Student: The target is a SiaC family regulatory phosphoprotein domain-containing protein from Flavobacteriales, possibly just one domain of it. Its site combines strands carrying aromatic and other nonpolar side chains with loops rich in acidic residues.

The target sequence is MKFHNLCIGTNGSFEVYQKITNLLGVNPNEEEGFEIWTYQVVTYEEDEYFDYINAFLNLLEPNFEKLKDLNIYQEDVTIWLFYEYEKQCSMSFNPQETKRLGESGVSLNIDCIKKEIYK

The binder is a nanobody, numbered sequentially along its chain, and starts as QVQLVESGGGLVQAGGSLRLSCAASGFTFKTIDMHWYRQAPGKEREWVAAITPVDGTTHYADSVKGRFTISRDNAKNTVYLQMNSLKPEDTAVYYCNVYLLSRDRRMTAYWGQGTQVTVSA

How are swaps in the binder judged?

Tutor: Structures and binding outcomes alike come from computation, with nothing measured. Each trial is compared with the reference, the best design so far, which is initially the starting nanobody.

Student: What happens with His59 to Tyr, in CDR2?

Tutor: It ranks far worse. His59 lies against target Tyr44 and Glu46 and hydrogen bonds to the latter. The variant has no reliable pose, so its contacts cannot tell us why tyrosine fares poorly in this background.

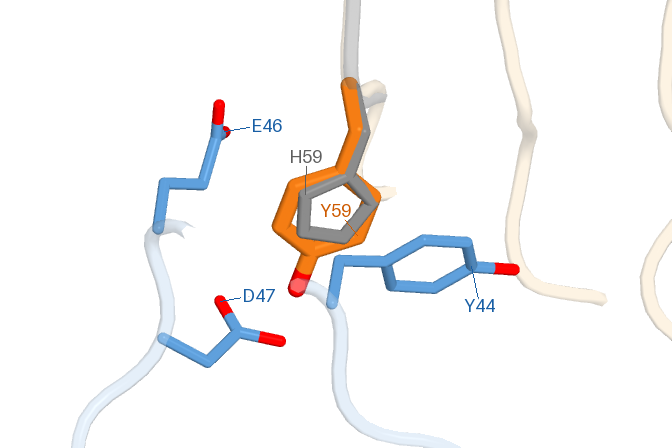
His59 to Tyr, overlaid on the reference pose near target Tyr44, Glu46 and Asp47, with the old side chain gray, the new one orange and target residues blue. Throughout, dashed lines are the polar contacts of just the one model drawn; only those that persist from model to model count as bonds in the text.

Student: And Leu100 to Asn, in CDR3?

Tutor: Predicted affinity decreases. Leu100 rests against target Glu31, and a shorter, polar side chain may give up that packing, though the variant's placement is too uncertain to check.

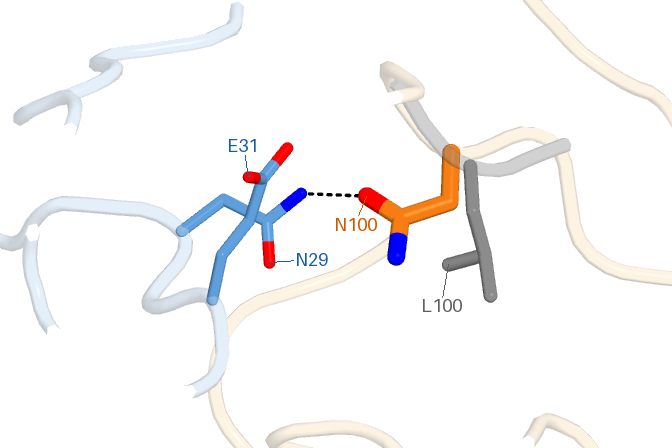
Leu100 to Asn, with target Asn29 and Glu31.

Student: What about Ser102 to Tyr, in the same loop?

Tutor: The calculation disfavors it. Ser102 has no consistent contact to lose, and the variant cannot be placed with confidence. A bulky ring might disturb the loop, but the contacts offer no explanation.

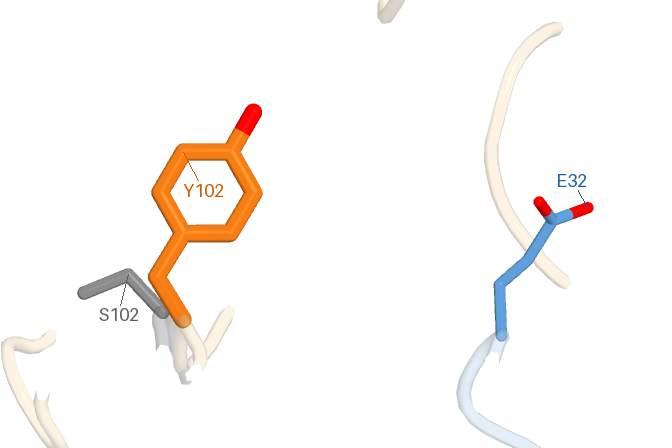
Ser102 to Tyr, with target Glu32.

Student: How does Asp33 to Asn, in CDR1, fare?

Tutor: It ranks better and becomes the reference. Like aspartate, asparagine touches target Val42 and hydrogen bonds to target Tyr44. Binder His35 gains a hydrogen bond to that tyrosine too, and binder Arg105 reaches target Ile36, while binder Leu100 leaves target Glu31. Keeping the shape while shedding a negative charge plausibly suits this acidic target.

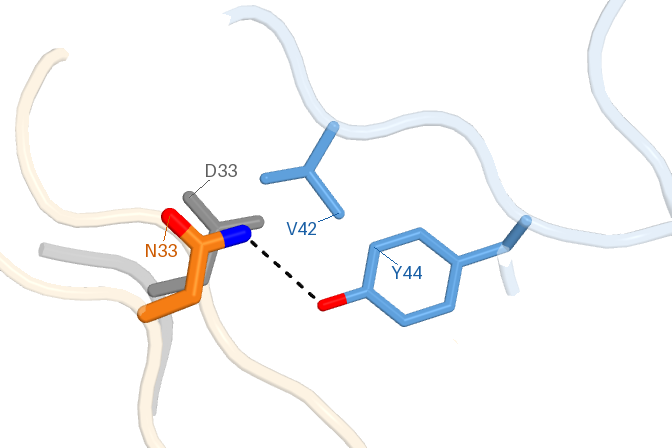
Asp33 to Asn, with target Val42 and Tyr44.

Student: With Asn33 in place, what does Tyr99 to Leu do in CDR3?

Tutor: Predicted affinity decreases sharply. Tyr99 lies against target Met1, Phe3 and Tyr118 and hydrogen bonds to target Glu84. Leucine has neither the ring nor a hydrogen-bonding group, which may be why no dependable pose emerges.

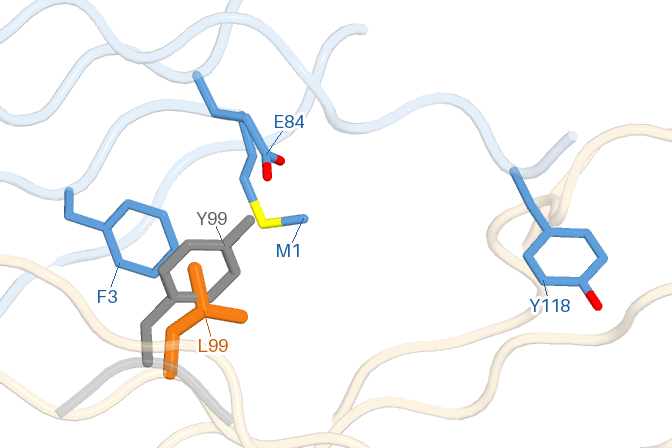
Tyr99 to Leu, with target Met1, Phe3, Glu84 and Tyr118.

Student: Suppose we combine Thr31 to Asp in CDR1 with Leu101 to Ala and Ala109 to Pro in CDR3?

Tutor: The combination ranks worse. Position 31 shifts from target Glu30 to Asn27. Ala101 keeps target Thr38 but loses Glu31 and Phe82, and Pro109 gives up target Tyr118.

Binder Ile32, Leu100 and Tyr110 gain contacts along the target's acidic loop, but binder Tyr99 loses target Met1 and its bond to Glu84, and binder Arg105 leaves target Trp80. Thinner packing on the strands may be the cost, though no single swap can be blamed.

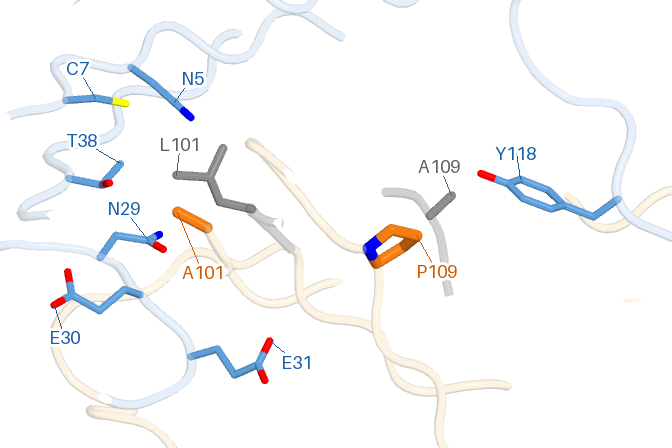
Leu101 to Ala and Ala109 to Pro, with target residues including Glu31, Thr38 and Tyr118.

Student: What about His59 to Phe, Leu100 to Phe and Leu101 to Pro together?

Tutor: They are strongly disfavored by the calculation, and the pose is unresolved. Phenylalanine cannot make His59's hydrogen bond to target Glu46. Proline constrains the backbone where Leu101 meets target Glu31, Thr38 and Phe82, while Leu100 has no stable contact in this reference. The effects cannot be separated.

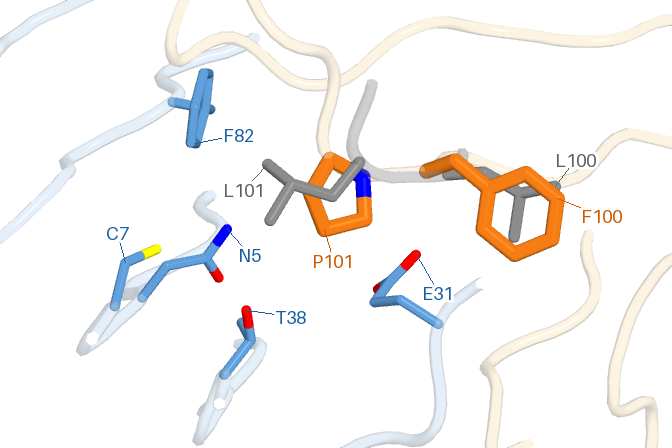
Leu101 to Pro and Leu100 to Phe, overlaid on the reference pose near target residues including Glu31, Thr38 and Phe82.

Student: Back in CDR1, how does His35 to Leu do?

Tutor: It ranks much worse, with no trustworthy pose. His35 sits against target Met1 and Tyr44 and hydrogen bonds to the tyrosine. Leucine can supply neither that bond nor a flat ring.

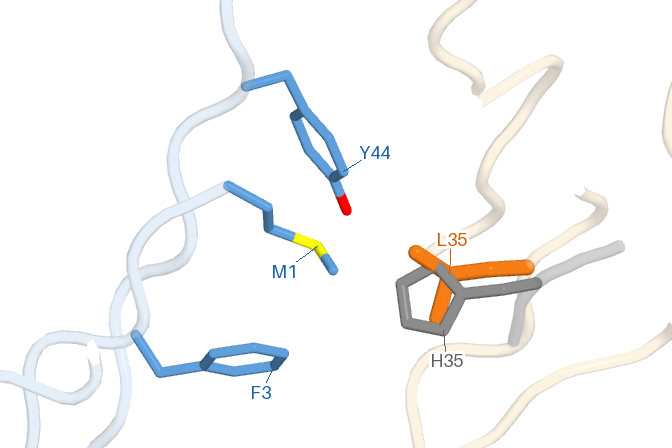
His35 to Leu, with target Met1, Phe3 and Tyr44.

Student: And His35 to Tyr?

Tutor: Here too predicted affinity decreases steeply, and the pose is uncertain. Tyrosine offers a ring and a polar group but is longer. Together, the two swaps suggest that the space by target Met1 and Tyr44 suits histidine's particular size and bonding geometry.

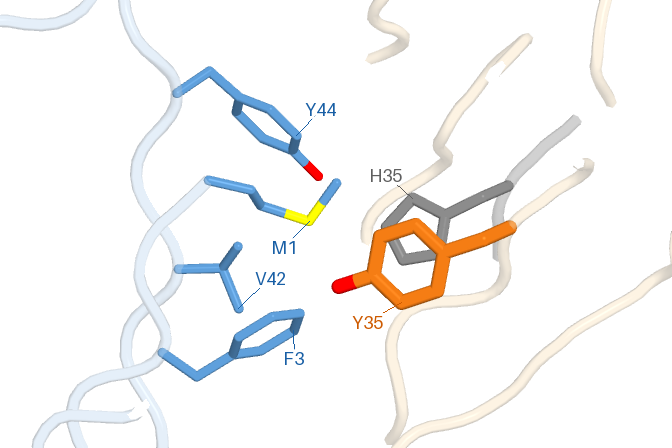
His35 to Tyr, with target Met1, Phe3, Val42 and Tyr44.

Student: What comes of Tyr99 to Glu?

Tutor: The calculation heavily disfavors it and settles on no clear pose. Glutamate removes the ring from target Met1 and Phe3 and would bring a negative charge toward target Glu84. Both are likely costs.

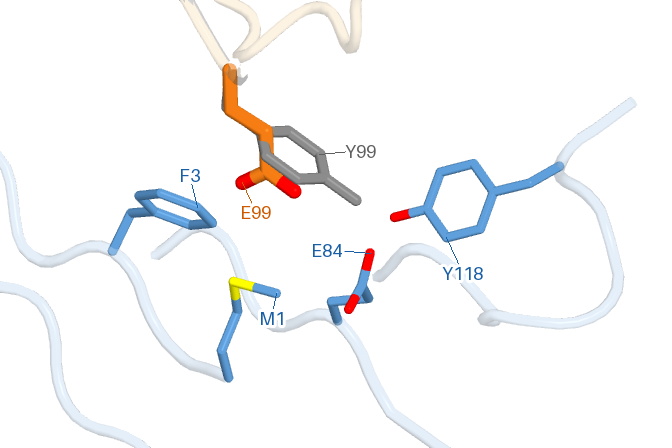
Tyr99 to Glu, overlaid on the reference pose near target Met1, Phe3, Glu84 and Tyr118.

Student: How about Thr28 to Tyr and Ile32 to Thr in CDR1, plus His59 to Ser?

Tutor: That set ranks far worse. Thr28 rests on target Glu30, which Ile32 only grazes. Serine is probably too short to replace His59 against target Tyr44 and Glu46, but with simultaneous swaps and no firm pose, the cause stays open.

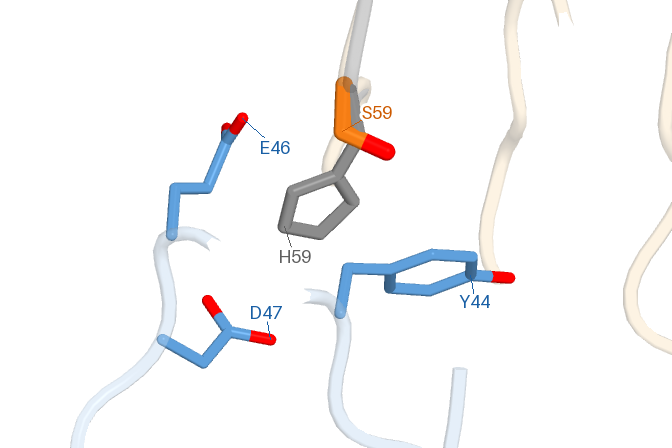
His59 to Ser, overlaid on the reference pose near target Tyr44, Glu46 and Asp47.

Student: What does Ile32 to His do by itself?

Tutor: Predicted affinity increases, making this the new reference. Where isoleucine just brushes target Glu30, histidine hydrogen bonds to target Glu31. Binder Tyr99 also gains packing on target Phe82, and binder Arg105 bonds to the backbone of target Asp76. A hydrogen-bond donor seems better matched to this acidic loop than a hydrocarbon.

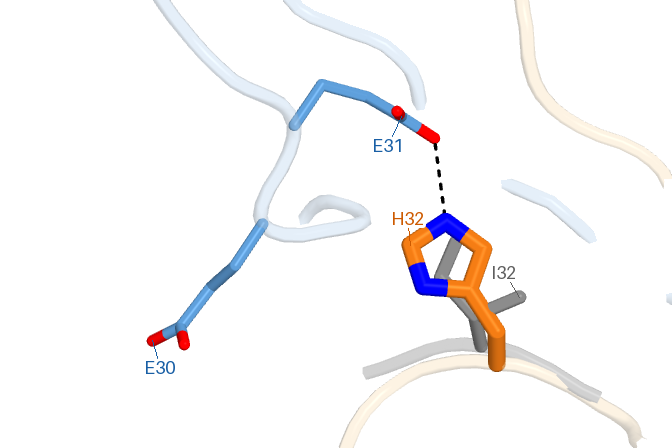
Ile32 to His, with target Glu30 and Glu31.

Student: Now carrying His32 and Asn33, what about Ala50 to Ile in CDR2?

Tutor: It is disfavored by a wide margin in the calculation. Ala50's methyl group lies against target Tyr44. A larger, branched side chain may crowd that ring, although no credible pose is available to confirm it.

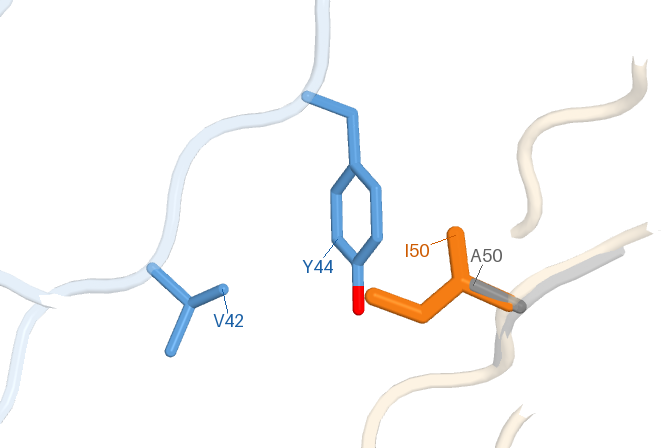
Ala50 to Ile, overlaid on the reference pose near target Val42 and Tyr44.

Student: And Thr31 to Ile, Tyr99 to Trp and Leu101 to Phe together?

Tutor: The variant ranks worse. Thr31 touches target Glu30 and hydrogen bonds to its backbone, whereas Ile31 lies against target Asn29 and Glu31. Trp99 keeps target Met1 and Phe3 and trades Phe82 for Ile113, but touches Glu84 without a hydrogen bond. Phe101 adds target Cys7 and Phe82 to its contact with Thr38.

Binder Thr28 also loses target Glu30, and binder Arg105 loses target Cys7 and Asp76. The added packing may not repay the lost hydrogen bonds, but no swap is isolated.

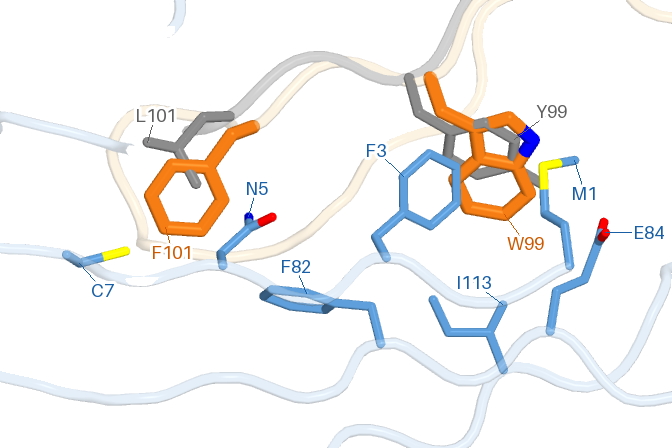
Tyr99 to Trp and Leu101 to Phe, with target residues including Phe3, Cys7, Phe82, Glu84 and Ile113.

Student: What happens with Thr31 to Lys alone?

Tutor: Predicted affinity decreases greatly. Lysine forms a salt bridge with target Glu30, and binder His32 gains packing on target Glu31. However, threonine's bond to the target backbone disappears, as do binder Thr28's contact with target Glu30 and binder Arg105's bond to target Asp76. An exposed salt bridge may be poor compensation, though the contacts do not fully explain so large a drop.

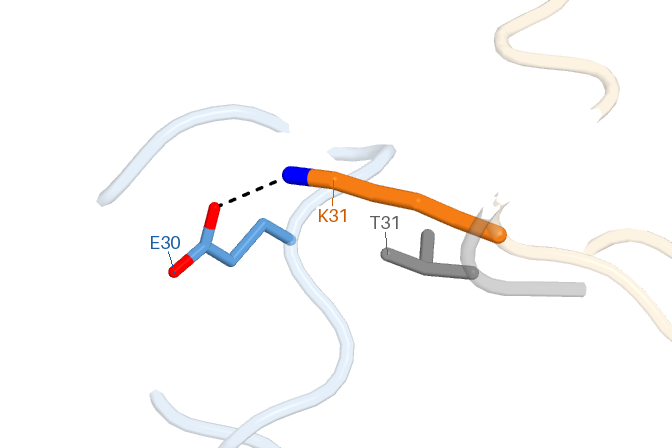
Thr31 to Lys, with target Glu30.

Student: How about Val54 to Asn and His59 to Tyr in CDR2, with Arg105 to Met in CDR3?

Tutor: The calculation favors this set, and it becomes the reference. Val54 has no regular contact, and Asn54 only skims target Asn27. Tyr59 keeps the packing on target Tyr44 and Glu46 and reaches Asp47, moving its hydrogen bond there from Glu46. Met105 retains target Cys7 and Trp80, which suit a flexible nonpolar chain, but drops arginine's contact with target Ile36 and its bonds to Asp76 and Thr78.

Binder Leu101 gains target Phe82 as binder Tyr99 loses it. Binder Thr31 loses packing on target Glu30, and binder Tyr37 loses a bond to target Glu84. No one swap earns the credit. Since His59 to Tyr alone ranks far worse in the starting design, its effect may depend on the other substitutions present.

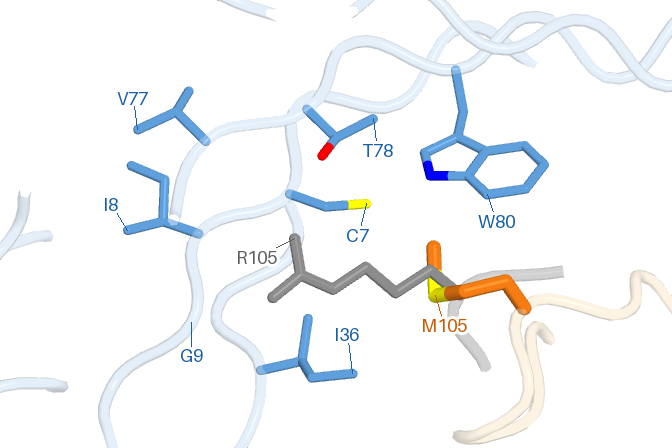
Arg105 to Met, with target residues including Cys7, Ile36, Thr78 and Trp80.

Student: From that reference, what does Tyr59 to Asp do?

Tutor: It ranks much worse, and the binder cannot be positioned reliably. Aspartate removes the ring from target Tyr44 and would place a negative charge near target Glu46 and Asp47, so lost packing and repulsion are both plausible.

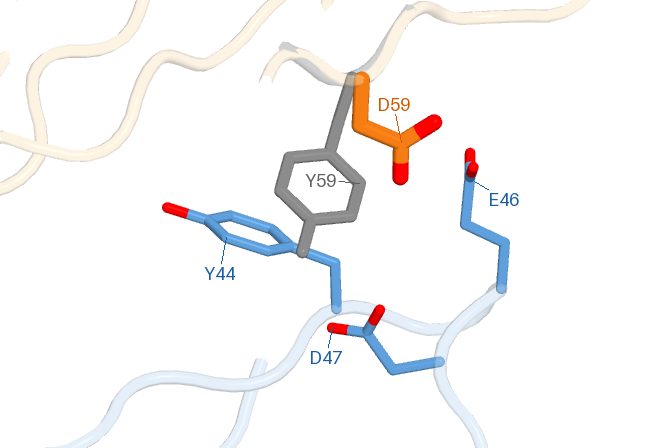
Tyr59 to Asp, overlaid on the reference pose near target Tyr44, Glu46 and Asp47.

Student: And Tyr99 to Val?

Tutor: Predicted affinity decreases markedly, again without a convincing pose. Valine is probably too short to cover target Met1 and Phe3, and its side chain cannot hydrogen bond to target Glu84. As with leucine and glutamate, tyrosine's pairing of ring and hydroxyl is missing.

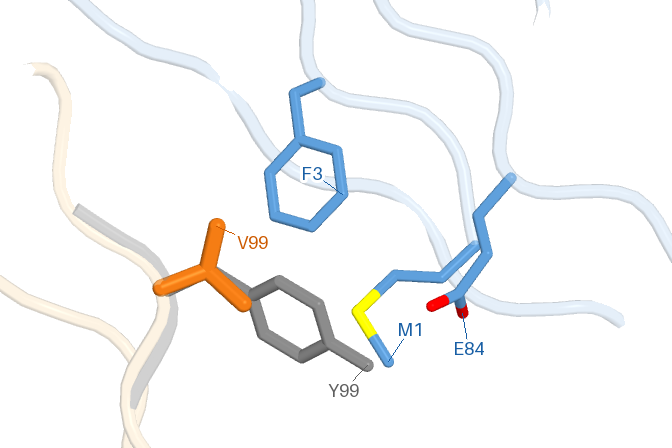
Tyr99 to Val, overlaid on the reference pose near target Met1, Phe3 and Glu84.

Student: Which design comes out best overall?

Tutor: The one carrying Ile32 to His, Asp33 to Asn, Val54 to Asn, His59 to Tyr and Arg105 to Met. It ranks far better than the start, with a confidently predicted interface.

Its sequence is QVQLVESGGGLVQAGGSLRLSCAASGFTFKTHNMHWYRQAPGKEREWVAAITPNDGTTYYADSVKGRFTISRDNAKNTVYLQMNSLKPEDTAVYYCNVYLLSRDMRMTAYWGQGTQVTVSA

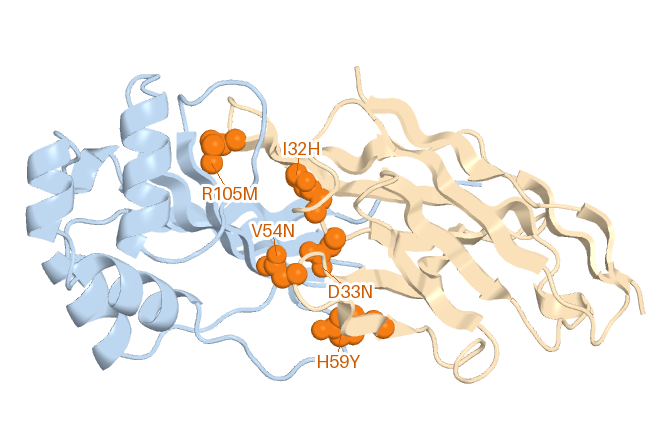
The whole final complex, with the target pale blue, the binder pale orange and side chains that differ from the start as orange spheres.

Student: So what does this target want from a binder?

Tutor: The predictions favor a close fit around target Tyr44, with neutral Asn33 and His35 hydrogen bonding to it and small Ala50 alongside. A ring that can hydrogen bond suits binder position 59, histidine or tyrosine depending on background.

On the strands, they favor binder Tyr99, covering target Met1 and Phe3 while bonding to Glu84. Binder Leu101 and Met107 add nonpolar packing on target Phe82, and binder Met105 on target Cys7 and Trp80.

By the acidic loop, they favor binder Thr31 and His32, although in the best design the histidine rests on target Asn29 instead of bonding to Glu31. That model also has salt bridges from binder Lys65 to target Glu46 and binder Arg103 to target Glu35, with framework Gln39, Arg45 and Trp111 against target Tyr118. None of these supporting positions is tested by a swap.

The predictions argue against acidic side chains at binder positions 33, 59 and 99, extra bulk at 50, and replacing His35 or Tyr99. Nor do they reward every pairing of opposite charges, as lysine at binder position 31 shows.